# Substitutions in a nanobody against an SCP2 domain-containing protein

The target is an SCP2 domain-containing protein from Betaproteobacteria.

Target sequence: MNAFPELPWFRAYAAALEKDADFRANCRWFRGRVAFRVDGQACTVAFDDGMVTGVEEGMQGAEYVLSAPRSCWDRLLHADITLLRLYRAGELDIRGRNTEIMKNWKALFWIAEGMKLVAGSGRKD

Starting nanobody, numbered sequentially rather than by an antibody scheme: QVQLVESGGGLVQAEGSLRLSCLVSGDDFSMSLKGWYRQAPGKQREFVARILSSRLIEYADSVRGRFTISKDNSKKTLYLQMGSLQPEDTAVYYCRLVLSDDYWGQGTQVTVSS

The predicted pose of the binder on its target:
């Protein structure tokens, strides 16, 4: 229905995040703008006190930028792999102020892993 | 240094039930993909179930409706409730925790007699 990484997909993502108890428990104090860059395309999701306050096309003053090729995002969405694994392997890049990234790592983890909520269950074989 | 210890396996008659537990020590339990896999003799290890959050749970088709995966973050424990067991469910069951790397338990034997 909604195609990743288009704006409607990220609106569905925001709605799914707000309903997830683990996201709410781990991100309830998080404030910031997070951009998701997929090749040459981006959407930015804004958070305040763990609630999504905006979803916009482009970089939109993002304080945190998660960048990767489409194939890397597909692995995060659909495979048994985590943000940390992709980041340590150099396949996904995280830009922002280093102290803020370290401080908010748990929130960034759940923000990235929450994308799986829209992707649904695992793929068919 | 993450360690996974499975328990709860055993011998059970067909249509019976078992509950497997996997106690995790070491790294942050809550920030991982957690799952159960199984391996029958002479077969490859296969996916059974995985959980990231209460709203992100997946099952293999062969166990959907019969098995329930759950977690308790405070106890750092992953569970698999297995119902309506059939002889085809006989296998060594492994818990898996995916973090920056993969961590596997040593496995617990489940044997379902007809």
């Amino acid at each position: 229905m909604n195609a990743f990484p288009e704006l409607p997909w990220f609106r569905a993502y925001a709605a799914a995040l707000e309903k997830d108890a683990d996201f709410r428990a781990n991100c309830r104090w998080f404030r910031g703008r997070v951009a998701f860059r997929v090749d040459g395309q981006a959407c930015t999701v804004a958070f305040d006190d763990g609630m999504v306050t905006g979803v916009e096309e482009g970089m939109q003053g993002a304080e945190y930028v998660l960048s990767a090729p489409r194939s890397c995002w597909d692995r995060l969405l659909h495979a048994d792999i985590t943000l940390l694994r992709l980041y340590r392997a150099g396949e996904l890049d995280i830009r922002g102020r280093n102290t803020e990234i370290m401080k908010n790592w748990k929130a960034l983890f759940w923000i990235a892993e929450g994308m799986k909520l829209v992707a649904g269950s695992g793929r068919k074989d | 240094q993450v360690q996974l210890v499975e328990s709860g396996g055993g011998l059970v008659q067909a249509e019976g039930s078992l509950r497997l537990s996997c106690l995790v020590s070491g790294d942050d339990f809550s920030m991982s993909l957690k799952g159960w896999y199984r391996q029958a003799p002479g077969k490859q290890r296969e996916f059974v179930a995985r959980i990231l959050s209460s709203r992100l749970i997946e099952y293999a088709d062969s166990v959907r409706g019969r098995f329930t995966i759950s977690k308790d973050n405070s106890k750092k424990t992953l569970y698999l409730q297995m119902g309506s067991l059939q002889p085809e469910d006989t296998a060594v069951y492994y818990c898996r925790l995916v973090l920056s790397d993969d961590y596997w338990g040593q496995g617990t034997q489940v044997t379902v007699s007809s």

All structures here are models, and all binding effects are predicted from them rather than measured.

## Step 1

D28→E + S53→H + E58→T leaves predicted binding about unchanged. In CDR2, H53 keeps serine's hydrogen bond to target D20 and adds packing against target W110, but T58 gives up glutamate's contacts with target S121 and G122. Position 28 in CDR1 makes no steady contact either way. Gains and losses may cancel, and the starting design remains the template.

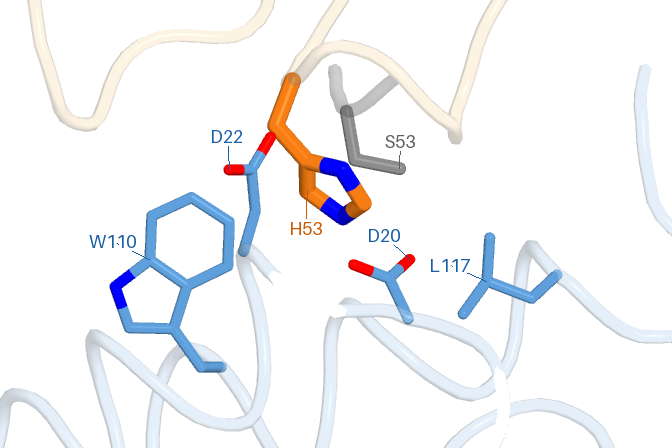
S53→H near target D20, D22 and W110, with the old side chain gray, the new one orange and target residues blue. Only one of the repeated predictions is pictured each time, with dashes for its possible hydrogen bonds; some don't hold up in repeat predictions, and the text doesn't count them.

## Step 2

D28→N + L52→E + S54→D is predicted to bind far more weakly than the template. No reliable complex emerges, so only the old contacts offer clues. Binder L52 lies against target W110 and E113, and position 54 hydrogen-bonds through its backbone to target D22. Placing acids beside these two carboxylates plausibly causes repulsion.

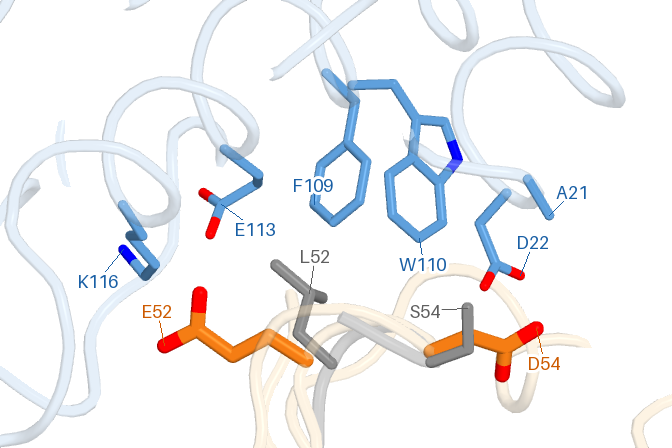
L52→E and S54→D laid onto the template's pose, near target D22, W110 and E113.

## Step 3

The S54→G + E58→R + V98→Y variant is a predicted improvement. G54 keeps the backbone hydrogen bond to target D22, which needs no side chain. R58 leaves target S121 and G122 for D80, where positive charge should be welcome, and Y98 in CDR3 rests on target T82 instead of D80.

The pose shifts, giving binder D28 a salt bridge to target K106 and binder S30 hydrogen bonds to target N26. No single substitution can take the credit, and all three enter the template.

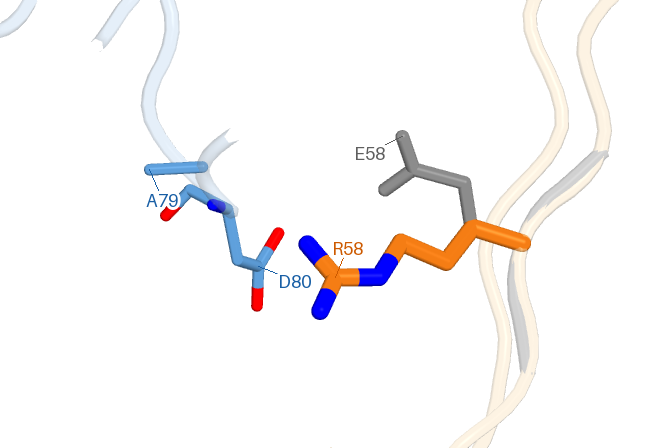
E58→R near target A79 and D80, with the old binder laid onto the new pose.

## Step 4

Carrying R55→S + Y98→V + S100→M, the nanobody is predicted to be a weaker binder than the template. S55 gains a hydrogen bond to target D20 and M100 lies against target L84 and R88, but V98 only grazes T82. The pose moves, and CDR1 loses its new polar links to target K106 and N26, which may outweigh the local gains.

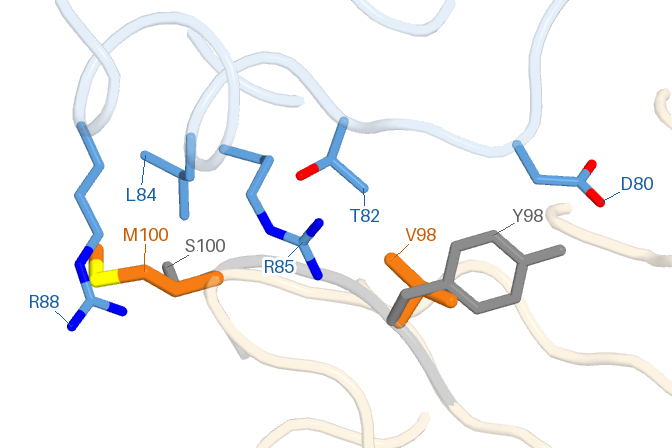
S100→M and Y98→V near target T82, L84 and R88, with the old binder laid onto the new pose.

## Step 5

The change L52→Y + R55→L + L99→I is destabilizing for modelled binding. Y52 leaves target W110 and E113 to hydrogen-bond with D80, while L55 settles against target K19 and D20. I99 trades packing on target K106 and F109 for a backbone bond to T82. Both original leucines thus give way to residues that miss their aromatic partners, a likely cost, and binder D28 loses its salt bridge.

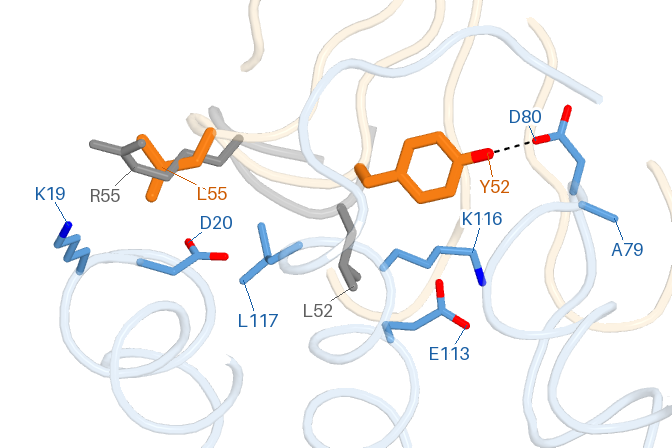
L52→Y and R55→L near target K19, D20, D80 and K116.

## Step 6

Following D28→Y + S30→Y + S100→L, the nanobody is expected to bind far less tightly. Y28 cannot form the salt bridge to target K106, and Y30 loses the hydrogen bonds to target N26. L100 packs against target L84 and R88 but drops the backbone bond to R88. Hydrophobic bulk seems a poor replacement for these polar links.

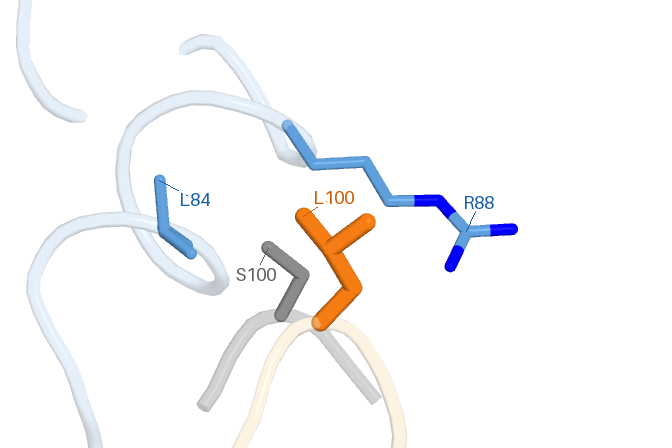
S100→L near target L84 and R88, with the old binder laid onto the new pose.

## Step 7

S30→D + Y98→W + L99→F weakens predicted binding. D30 loses serine's hydrogen bonds to target N26, and W98 only brushes target T82. F99 keeps target F109 but loses K106. The larger rings bring no new partners, suggesting that size alone does not help CDR3.

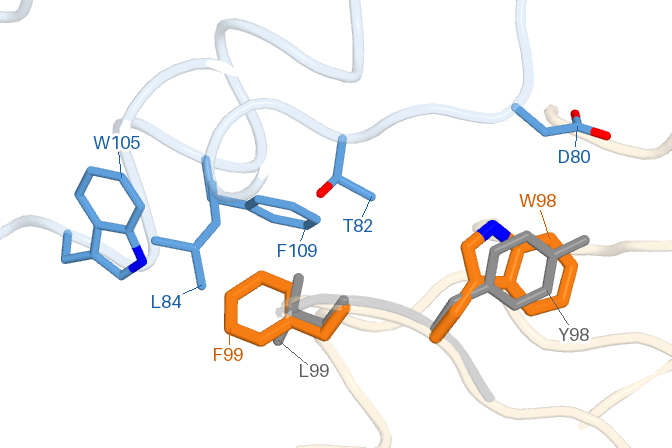
L99→F and Y98→W near target T82 and F109, with the old binder laid onto the new pose.

## Step 8

Against the template, D28→T + L33→E + L99→Y is far weaker in the prediction. The model finds no convincing pose. In the template, binder L33 and L99 both cover target F109, so E33 may bring a charge against a nonpolar ring. T28 also removes the charge that pairs with target K106.

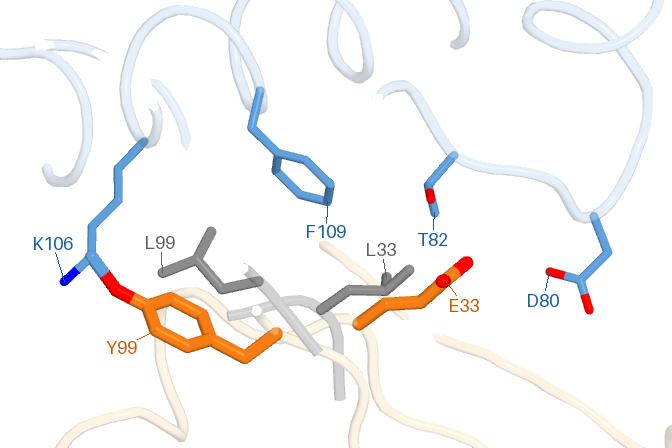
L99→Y and L33→E near target K106 and F109.

## Step 9

The computed verdict on L52→Y + S53→Y + R58→K is a greatly impaired binder. Its placement is uncertain. Binder L52 and S53 both touch target W110, and two adjacent tyrosines may crowd that site. K58 preserves the positive charge near target D80, making it the mildest change chemically.

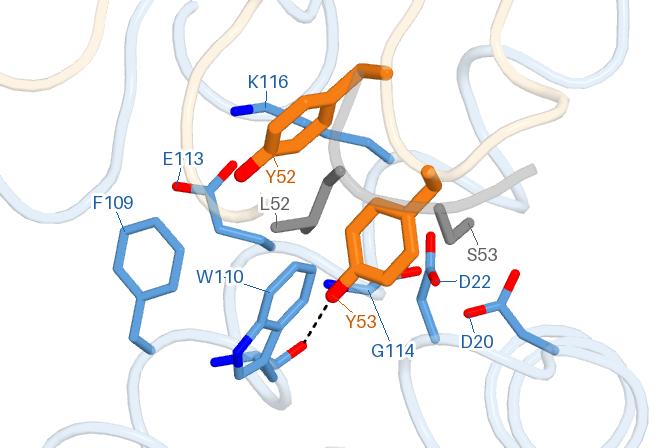
S53→Y and L52→Y near target D20, D22, W110 and E113.

## Step 10

With S53→L + Y98→F + L99→F, the nanobody is predicted to be a much weaker binder. Again there is no dependable pose. Leucine cannot make serine's side-chain hydrogen bond to target D20, and the phenylalanines alter the surface facing target T82, K106 and F109. Their separate effects are unknown.

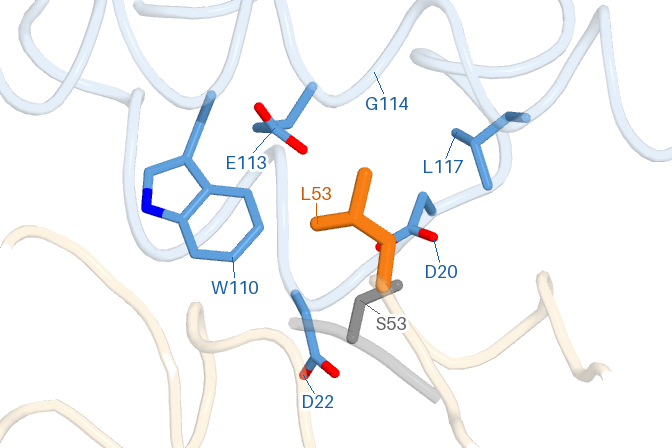
S53→L near target D20, D22 and W110.

## Step 11

M31→K + R50→Y + L99→S is strongly destabilizing for predicted binding. No trustworthy complex forms, and each substitution threatens an old contact. K31 puts positive charge near target K106, Y50 removes a salt bridge to target D80, and S99 offers little surface to target F109.

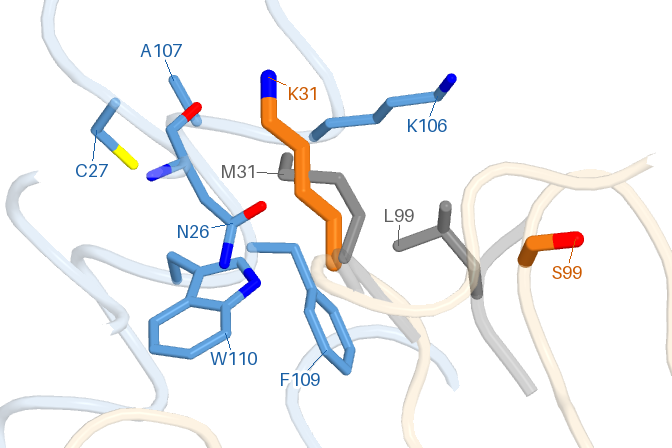
M31→K and L99→S laid onto the template's pose, near target N26, K106, F109 and W110.

## Step 12

After R58→N + Y98→F + L99→Q, the nanobody is expected to bind less tightly. N58 loses target D80, although F98 touches both D80 and T82. In a shifted pose, polar Q99 leaves target K106 and F109 and bonds through its backbone to T82. Isoleucine makes the same move in step 5, so polarity is probably not the whole explanation.

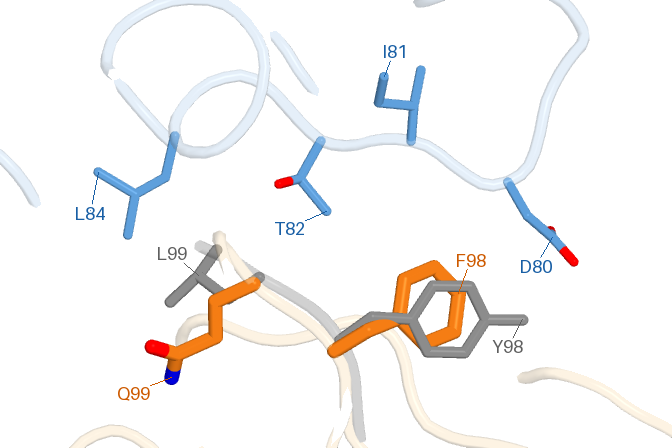
Y98→F and L99→Q near target D80 and T82, with the old binder laid onto the new pose.

## Step 13

Y98→V + S100→M + D102→E greatly strengthens predicted binding. V98 extends the packing from target T82 to L84 and F109. M100 keeps the backbone bond to target R88 and lays its flexible side chain against W105 and K106. E102, one carbon longer than the unengaged aspartate, reaches target R85 for a salt bridge. Binder L99 also gains a backbone bond to target W105.

Step 4 includes the same valine and methionine, so their value appears to depend on context. Adding E102, keeping R55, or both may make the difference. This variant becomes the template.

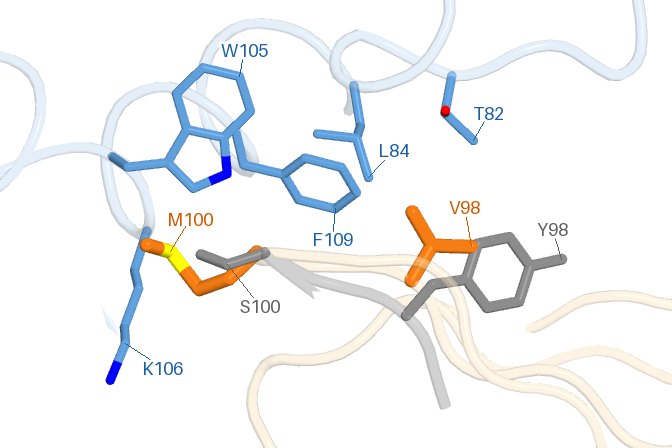
S100→M and Y98→V near target T82, L84, W105, K106 and F109.

## Step 14

Compared with the new template, L52→V + R58→H + D101→S is predicted to be far weaker. The shorter V52 keeps target W110 but loses E113. S101 forfeits a salt bridge to target R88, plausibly a major cost. H58 has no steady contact, but arginine here only skims the target in this template.

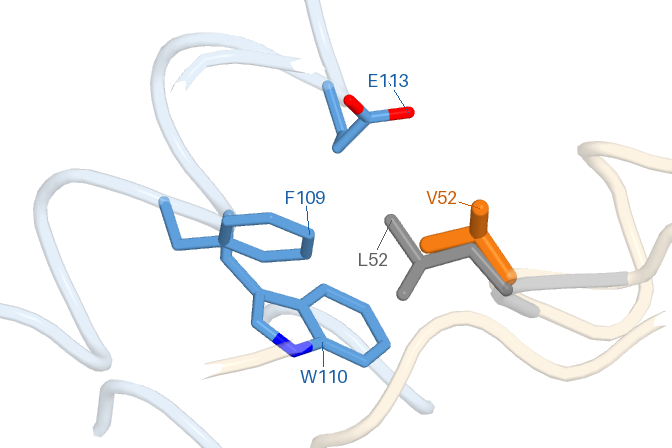
L52→V near target F109, W110 and E113.

## Step 15

The L52→M + L99→Y + M100→W variant is a severely impaired binder in the prediction. M52 adds target F109 to its partners, while Y99 loses that ring. W100 keeps target W105 but swaps K106 for target M102. The CDR3 backbone bonds survive, so poorer side-chain fit may be responsible, though the contacts change only modestly.

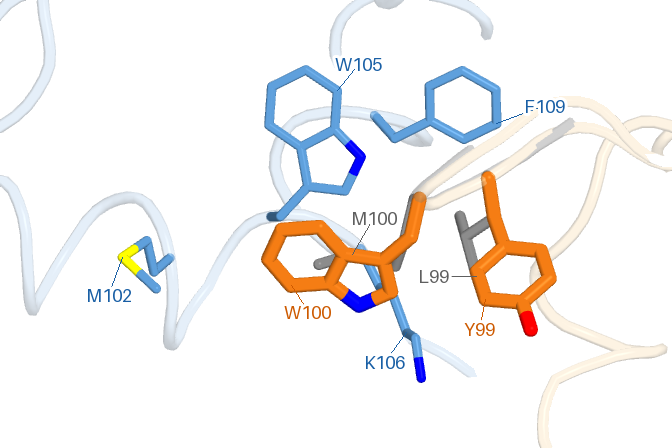
M100→W and L99→Y near target M102, W105, K106 and F109.

## Step 16

Carrying L52→F + L56→F + L99→I, the nanobody is expected to be a far weaker binder. Yet all three keep their target partners: W110 and E113 for F52, K116 and L117 for F56, and W105, K106 and F109 for I99. Binder M31 loses its backbone bond to target W110, but the contacts do not explain so large a drop.

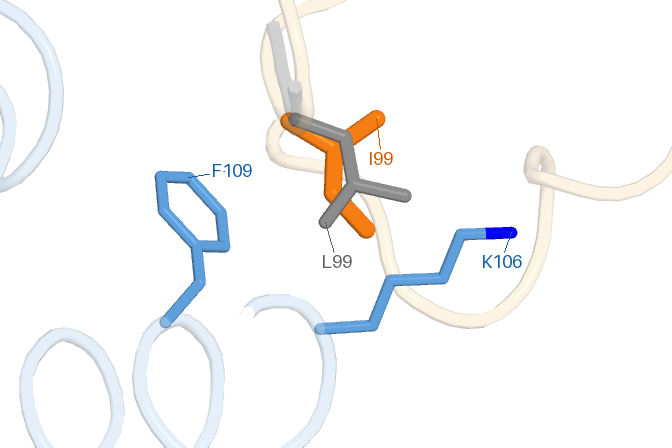
L99→I near target K106 and F109.

## Step 17

M31→S + S53→L + M100→Y is destabilizing for computed binding. S31 hydrogen-bonds to target N26 but leaves K106, as does Y100, and binder D28 loses its salt bridge to that lysine. L53 gains packing on target F23 and L117 at the expense of the D20 hydrogen bond. The added nonpolar contact apparently does not repay these losses, and the template stands.

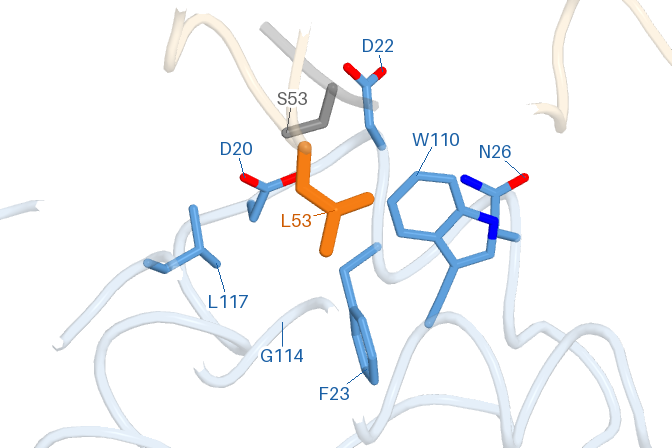
S53→L near target D20, D22, F23, W110 and L117.

## What the target wants

The best design is the step 13 variant, predicted to bind far better than the start. It carries S54→G + E58→R + S100→M + D102→E, with position 98 back at valine.

Final sequence: QVQLVESGGGLVQAEGSLRLSCLVSGDDFSMSLKGWYRQAPGKQREFVARILSGRLIRYADSVRGRFTISKDNSKKTLYLQMGSLQPEDTAVYYCRLVLMDEYWGQGTQVTVSS

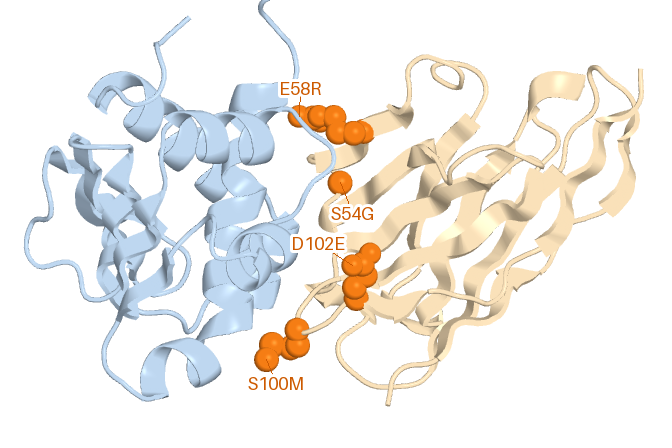
The whole final complex, with the target pale blue, the binder pale orange and the side chains that differ from the start as orange spheres.

The predictions favor aliphatic side chains against the target's aromatic residues. Binder L33, V98 and L99 cover F109, L52 meets W110, and M100 meets W105. Nearby, binder M31 and L56 lie along target K106 and K116. Every variant replacing L52 or L99 fares worse, even with similar residues, though none changes either alone.

Around this core, the models favor complementary charge. Binder acids D28, D101 and E102 pair with target K106, R88 and R85, while binder R50 and K71 pair with target D80 and D22. Hydrogen-bond donors suit binder positions 37 and 53, facing target D80 and D20, and glycine suffices at 54.

The predictions argue against acids at binder positions 33, 52 and 54, aromatic rings at 52 and 99, and trading salt bridges or hydrogen bonds for bulk. Because every step combines substitutions, these preferences remain inferences about individual positions.